Fitting an antibody to a charged face of sirohydrochlorin cobaltochelatase

How do you hold on to a protein surface where acids and bases sit side by side? A charge that complements one residue may repel its neighbor, and any polar group we bury gives up its water. That is the problem posed by this site on sirohydrochlorin cobaltochelatase from Methanomicrobia.

Here is the target: MEREKFGLLVVGHGSSMPYNKELIEEIAGKISRRLPDAVTRTGFMNINSPTIKDGIDSFKGTGVRKIVVFPLFLARGVHTTEDVPRLIGLKEGQKRIAYNGYDIIYADPLGPDDLIAELSCRRIKQAIEVNGS

And here is our starting antibody Fv: VH: EVQLVESGGGLVQPGGSLRLSCAASGFSVDDYAMHWVRQAPGKGLEWVASIYSLNGEIYYADSVKGRFTISADTSKNTAYLQMNSLRAEDTAVYYCAREKSEVPFTGNLAYWGQGTLVTVSS VL: DIQMTQSPSSLSASVGDRVTITCRASQSVSSQLAWYQQKPGKAPKLLIYSTSTLQSGVPSRFSGSRSGTDFTLTISSLQPEDFATYYCQQIGYSSGITLTFGQGTKVEIK

A model of the two together, with the target as the first chain:
Amino acid sequence: MEREKFGLLVVGHGSSMPYNKELIEEIAGKISRRLPDAVTRTGFMNINSPTIKDGIDSFKGTGVRKIVVFPLFLARGVHTTEDVPRLIGLKEGQKRIAYNGYDIIYADPLGPDDLIAELSCRRIKQAIEVNGS
Amino acid sequence: EVQLVESGGGLVQPGGSLRLSCAASGFSVDDYAMHWVRQAPGKGLEWVASIYSLNGEIYYADSVKGRFTISADTSKNTAYLQMNSLRAEDTAVYYCAREKSEVPFTGNLAYWGQGTLVTVSS
Amino acid sequence: DIQMTQSPSSLSASVGDRVTITCRASQSVSSQLAWYQQKPGKAPKLLIYSTSTLQSGVPSRFSGSRSGTDFTLTISSLQPEDFATYYCQQIGYSSGITLTFGQGTKVEIK
């Protein structure tokens, strides 16, 4: 059974330094490789391009009708509960909206997860190994 | 190190065909959007076609739609441009380019080959 | 249809001069604008992406900015290696993906 393609907009904060944009784009590429049924784009809240609006517009001509907006943030906060939702017209508590002819689904941020803890431990052990002999 | 090497250019008569190759090293052609950009002698840059082969996204400039076909072969790590029904105005150096990041279609062409010349002349 | 119009088409300048090149979009476009440098017989080289971010290895004398539909490349103090042709390029999404280059600006030694 062939799955219908969907749009995936990976959202980052944006920064005057290139590091945030480069990180977000690298992670989005890794996600795209793991989700080949997704048409993957990025969007940034501030400073960097594409903007979230530009990112949503980039799905024109792709044939997707549904877009998942995924905020690549560690935790819930003002950006995930207010700023990103406001930019796409979501109201408090909404996870789905029609926007510019698309069916938009707003995903949760990463949050607490055992995989994040596992990665953190690897970084901590690496730091001890390099500096702690 | 990222390298792109174009080949397959040459002299061809109007109405003829050529296939250009872009051999990639230092990355997998699946992982990045790949682009063909051409430059007619003494003229500016013109985008021709793009492919993101991981999910099958393909886009063409209006000037080449129906005549040119972009493709990629992951086993050879090579992108191709099949050019049919060639016209004098297709005469150009053809560059292969890769985007900066793995997320496709940000439009930042960070890596370029040295180009291959296509001359369409009677 | 988005057109990218560069001005000037050419300019003459001396080493040490401040050089400004403008790229105007025919309508409102994505903030994803890039600048390229090309020397005769060579492939283009990415200088600036996302309107204002310097590519790795590009000297800080290069900068990019935007005001509305006007995008600007500035070279604060021209060096001998900066004599080249410069292109802006944007990506459009209105009918699928399109990449559009400006016509180019040739920077020549006076």

Every structure and binding verdict here comes from computation, with no experiment behind it. Numbering runs sequentially along each chain, rather than by an antibody scheme. Antibody residues carry VH or VL, and residues without a prefix belong to the target.

The site includes a helix bearing K21, E25 and R33, a strand around R41, a loop at S49 and P50, and a short helix around S58. We compare each design with the reference, meaning the best so far.

We begin with VH E57Y and VH P104S. The glutamate, in CDR-H2, forms a salt bridge with R41, while the CDR-H3 proline only grazes T40 and R41. The predicted grip on the target loosens greatly. No reliable binding arrangement emerges. Tyrosine cannot replace the charge pair, and serine may relax a loop that proline holds in shape, but we cannot divide the blame.

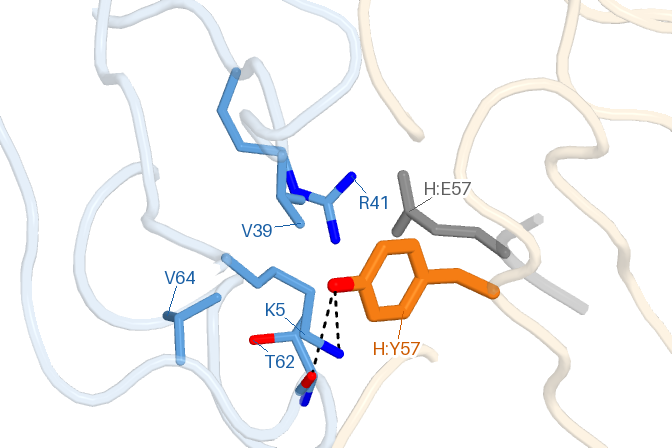
VH E57Y with target K5, V39, R41, T62 and V64; in the close-ups, old side chains are gray, new ones orange and target residues blue. Each close-up shows one of several predicted models, with close polar atoms joined by dashes; the discussion ignores those that don't recur across predictions.

Next is VH S101T, in CDR-H3, where serine lies against E25 and hydrogen-bonds to it. In predicted binding, the advantage goes to the reference by a wide margin. The variant cannot be placed with confidence. Threonine keeps the hydroxyl, so perhaps its extra methyl crowds the site or strains the loop.

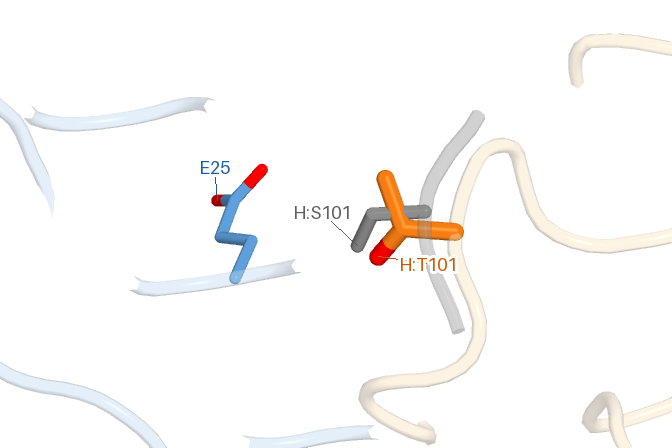
VH S101T beside target E25.

Now take VL Q32E with VL Y93S. The CDR-L1 glutamine rests against S49 and P50, and the CDR-L3 tyrosine against D57 and S58. This is likely a better binder than the reference. VL E32 keeps its loop contacts, adds a backbone hydrogen bond with S49 and forms a salt bridge with K21, although it also comes near the like charge of E25. VL S93 still touches S58, and VH F105 settles against R41. The salt bridge is an attractive explanation, but neither mutation is tested alone. Both go into the new reference.

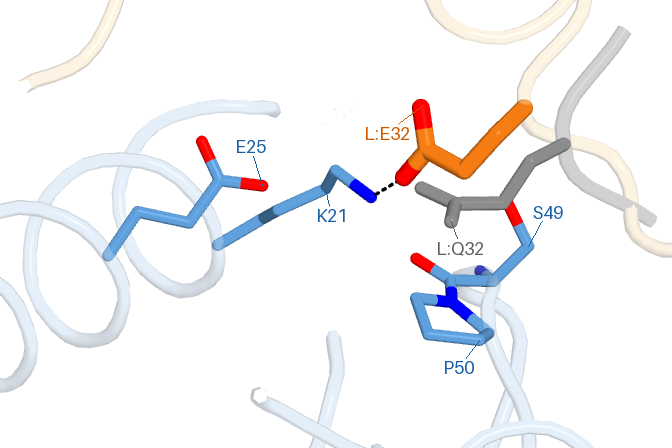
VL Q32E with target K21, E25, S49 and P50.

Consider VH Y59R with VH P104E. The CDR-H2 tyrosine brushes R41, G61 and T62, and the proline brushes T40 and R41. With these mutations in place, the antibody is predicted to bind far more loosely. We get no trustworthy complex. Arginine could repel R41, or the loop could need its proline. Both designs that remove that proline fare badly, but each carries another mutation.

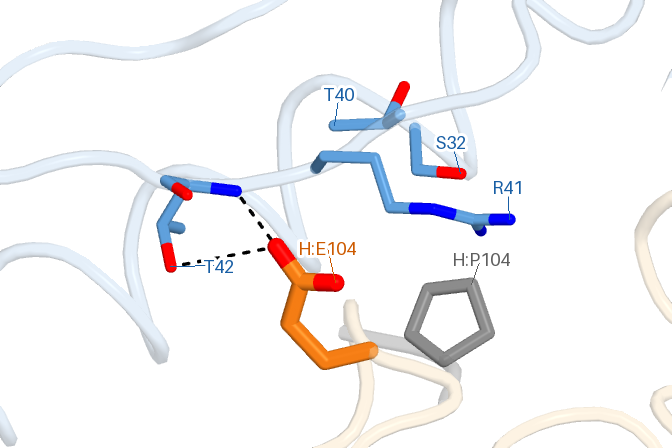
VH P104E with target S32, T40, R41 and T42.

VH L54K changes a CDR-H2 leucine that leans on R33. The modelled grip weakens sharply. There is no dependable structure to inspect, but a long, positive side chain beside an arginine suggests repulsion.

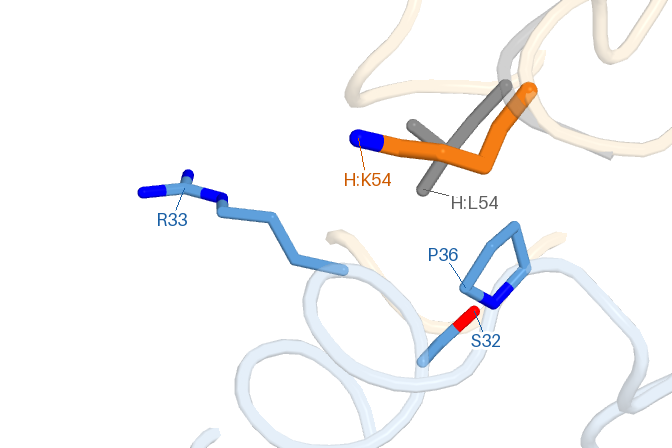
VH L54K with target S32, R33 and P36.

The next design pairs VH Y52F with VH F105V. The CDR-H2 tyrosine hydrogen-bonds to S32, and the CDR-H3 phenylalanine lies against R41. The computed comparison strongly favors the reference. The variant finds no convincing position on the target. One mutation removes a hydroxyl and the other a flat ring suited to arginine, and either loss might be enough.

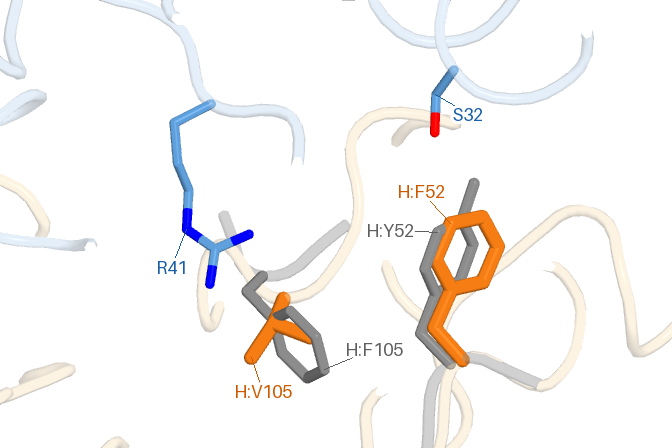
VH F105V and VH Y52F with target S32 and R41.

Over in CDR-L1, VL S31R replaces a serine that makes a backbone hydrogen bond with S49. The result is likely on par with the reference. Arginine only skims S49, and VL E32 loses some of its hold on that loop, while VL T53 gains contact with P18. These shifts may offset each other, and we keep the serine.

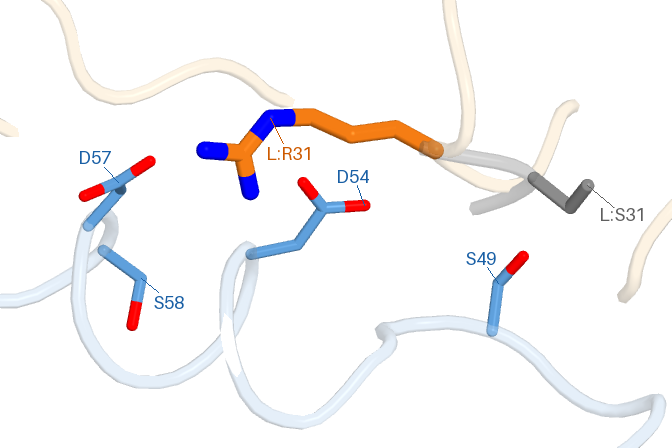
VL S31R with target S49, D54, D57 and S58.

Next door, VL E32W replaces the glutamate that pairs with K21 and sits against S49 and P50. With tryptophan there, the antibody is expected to bind much more loosely. Its placement becomes uncertain. The charge pair is no longer possible, and the ring is probably too bulky for a spot that accommodates glutamine or glutamate.

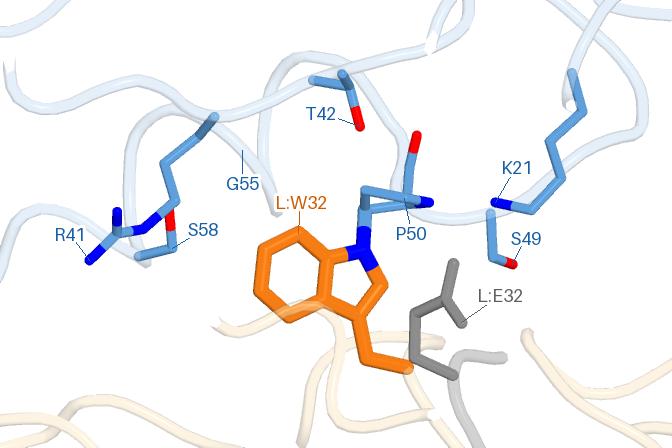
VL E32W with target K21, R41, T42, S49, P50, G55 and S58.

VL G96D alters a CDR-L3 glycine whose backbone hydrogen-bonds to the backbone of K60. The predicted grip loosens. Aspartate makes only glancing contact with K60 and G61, losing that bond without gaining a salt bridge. Glycine may allow a backbone shape that aspartate resists, and a nearby lysine does not guarantee an acid a partner.

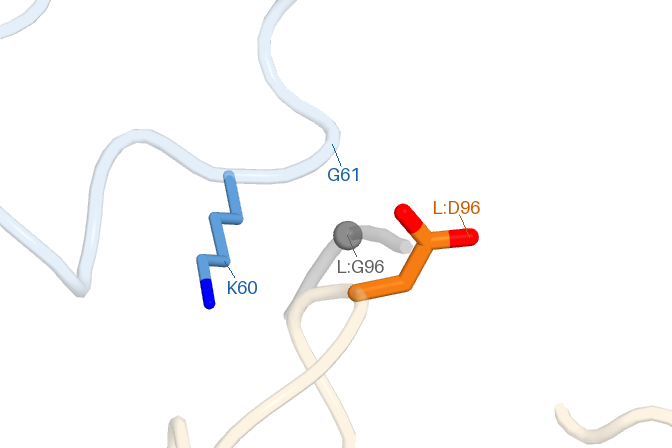
VL G96D with target K60 and G61.

Now we combine VH D31Y and VH S101G. The CDR-H1 aspartate forms a salt bridge with R33, and the serine, in the present reference, only just reaches E25. Predicted binding is a tie. Tyrosine lies against R33, glycine makes no lasting contact, and VH E102 gains contact with G29. Surface contact may stand in for the salt bridge. Tolerance of glycine also fits the idea that threonine's trouble at VH 101 is its shape. Neither mutation is kept.

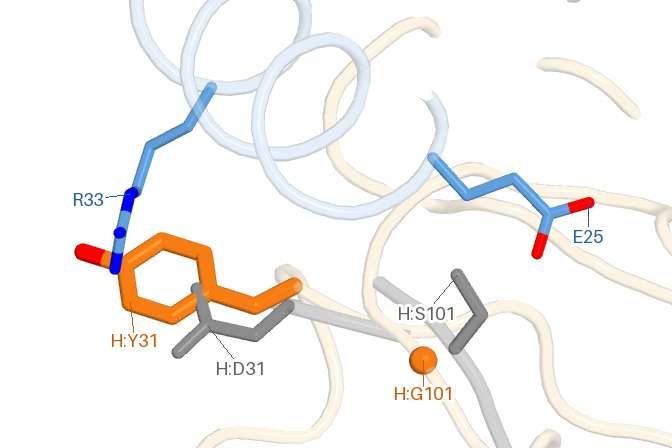
VH D31Y and VH S101G with target E25 and R33.

VL S50G trims a CDR-L2 serine that has only fleeting contact with K21. This antibody likely binds about as well as the reference. Glycine grazes S49, VL Y49 meets K21, and the backbone bond from VL G96 to K60 disappears. The serine seems to contribute little, and the reference stands.

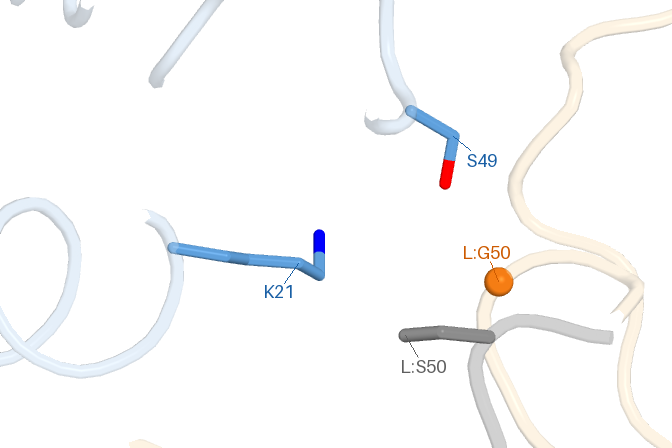
VL S50G with target K21 and S49.

With VH F105D, we change only the phenylalanine lying against R41. Once aspartate takes its place, modelled binding is far weaker. No credible complex forms, even though an acid could in principle pair with arginine. Together with the earlier valine design, this suggests that the ring matters, whether for covering R41 or for supporting CDR-H3.

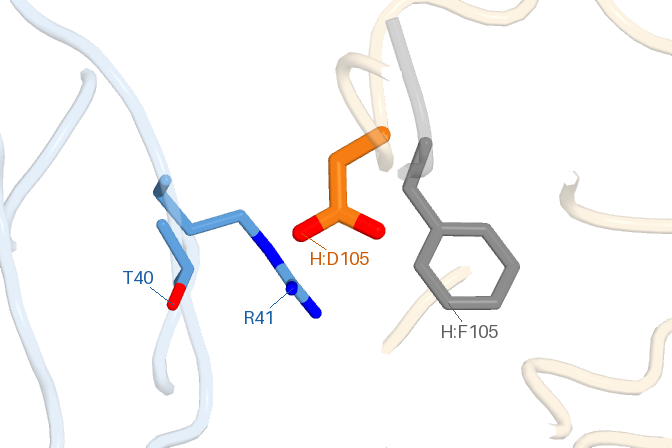
VH F105D, laid onto the earlier design's pose, with target T40 and R41.

VH V103K changes a CDR-H3 valine nestled among E25, A28, T40 and T42, between helix and strand. The predicted hold slackens drastically. We have no reliable view of the lysine, but this niche probably suits a compact hydrophobic group and cannot bury a long, charged one, even with E25 nearby.

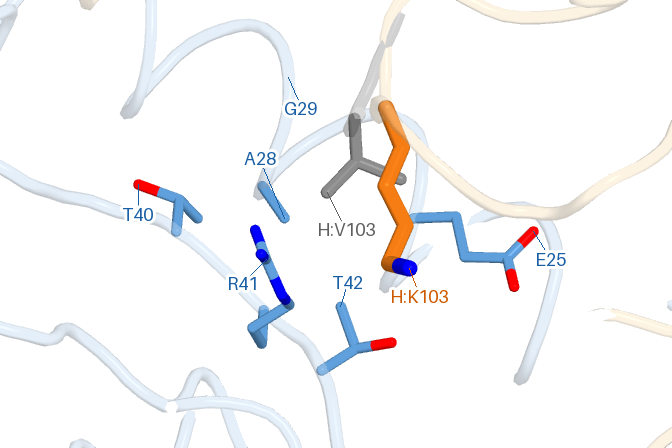
VH V103K with target E25, A28, G29, T40, R41 and T42.

We return to the leucine against R33 with VH L54G. The predicted advantage goes to the variant. Glycine scarcely touches R33 and P36, but neighboring VH N55 now rests on P36, and VH S101 lies against E25 again. The bond from VL G96 to K60 is lost. Removing bulk, or freeing the backbone, may let CDR-H2 seat better, which would also fit the poor showing of lysine. This becomes our reference.

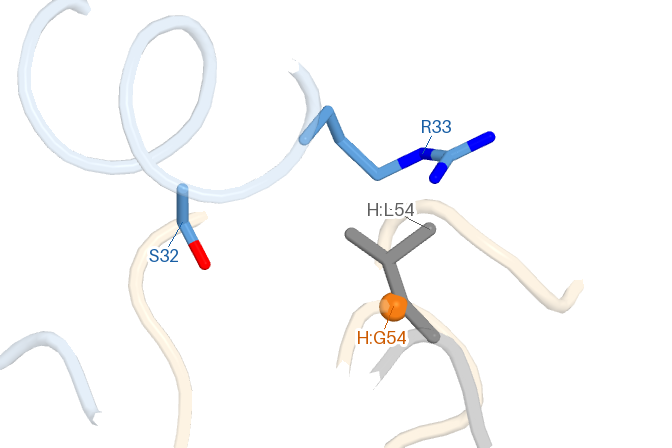
VH L54G with target S32 and R33.

VL S31H revisits the serine with the backbone hydrogen bond to S49. It is likely an even match for the reference. Histidine gives up that bond and just brushes D54. As with arginine, a larger side chain is accepted without evident benefit, so serine stays.

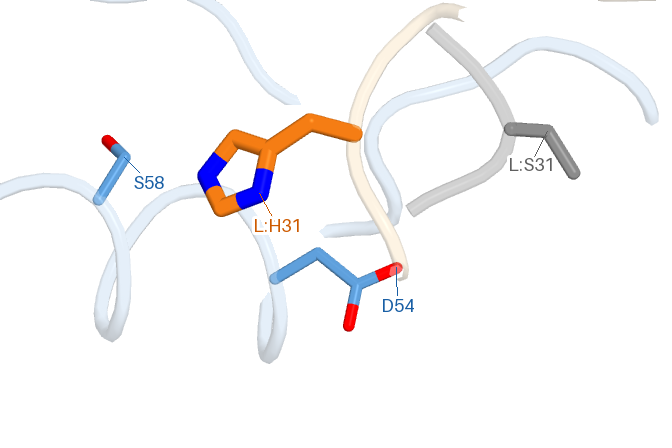
VL S31H with target D54 and S58, the old binder laid onto the new pose.

Now look at VH D30F with VH D31E. In the current reference, both CDR-H1 aspartates form salt bridges with R33. With the pair substituted, the antibody is predicted to bind as before. Both new side chains touch R33 without pairing with its charge, but VH E102 takes up a salt bridge to it. That may compensate, though VL Y49 also loses its hydrogen bond to E22. We keep the aspartates.

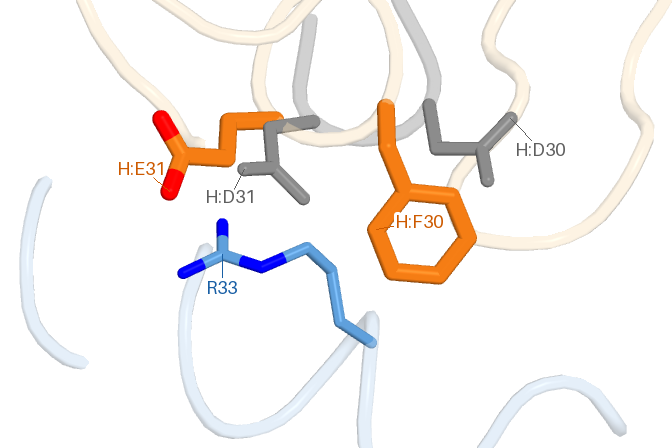
VH D30F and VH D31E around target R33.

VH E102L changes a CDR-H3 glutamate that rests on G29, in the helix. The predicted grip tightens. Leucine spreads across E26, G29 and K30, while VH S101 regains its hydrogen bond to E25 and VH E57 meets V39. Glycine leaves an open patch on a helix, and leucine can plausibly cover it along with the aliphatic stems of the surrounding side chains. Removing an acid near E25 and E26 may help too. We keep this mutation.

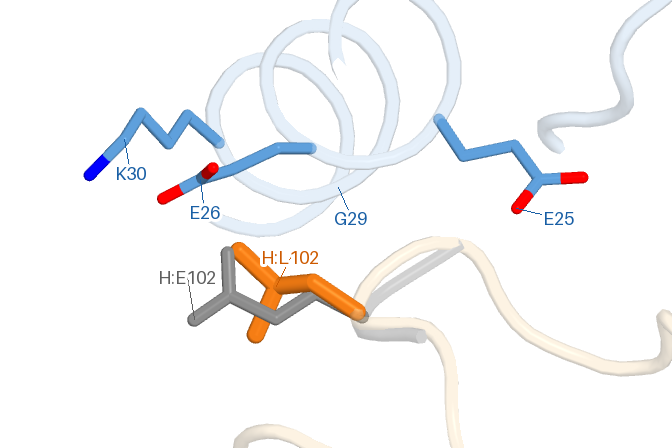
VH E102L with target E25, E26, G29 and K30.

That gives us the best design overall, carrying VH L54G, VH E102L, VL Q32E and VL Y93S. It has a confidently modelled interface and is predicted to bind far better than the start.

Its sequence is: VH: EVQLVESGGGLVQPGGSLRLSCAASGFSVDDYAMHWVRQAPGKGLEWVASIYSGNGEIYYADSVKGRFTISADTSKNTAYLQMNSLRAEDTAVYYCAREKSLVPFTGNLAYWGQGTLVTVSS VL: DIQMTQSPSSLSASVGDRVTITCRASQSVSSELAWYQQKPGKAPKLLIYSTSTLQSGVPSRFSGSRSGTDFTLTISSLQPEDFATYYCQQIGSSSGITLTFGQGTKVEIK

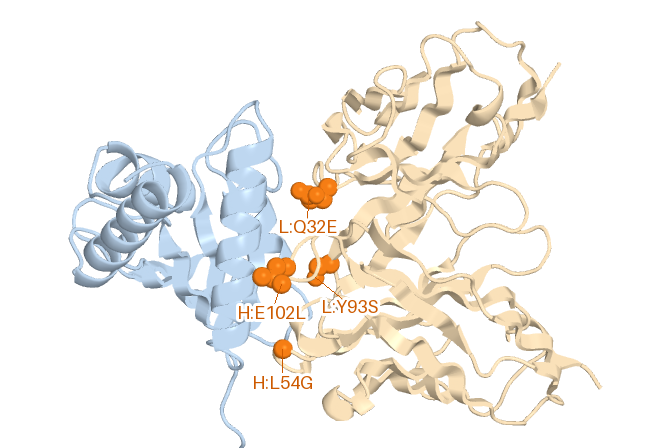
The final complex, with the target pale blue, the antibody pale orange and side chains that differ from the start as orange spheres.

So what does this target want? At the center, the predictions favor a closely fitted, largely hydrophobic CDR-H3: leucine at VH 102 over G29, compact valine at VH 103 between helix and strand, and an aromatic ring at VH 105 against R41. They favor small residues at VH 101 and VH 54.

Around that center, the best model pairs VL E32 with K21, VH E57 with R41 and VH D31 with R33, and uses VH Y52 to hydrogen-bond to S32. The evidence for these, and for VL S93 and VH P104, comes mostly from paired mutations, so their individual worth is less certain. R33 appears to accept several arrangements, and VL 31 and VL 50 tolerate the substitutions tried.

The predictions argue against lysine at VH 54 or VH 103, threonine at VH 101, tryptophan at VL 32, and aspartate at VH 105 or VL 96. Even on this charged surface, they favor a side chain that fits its niche over one that merely offers the opposite charge.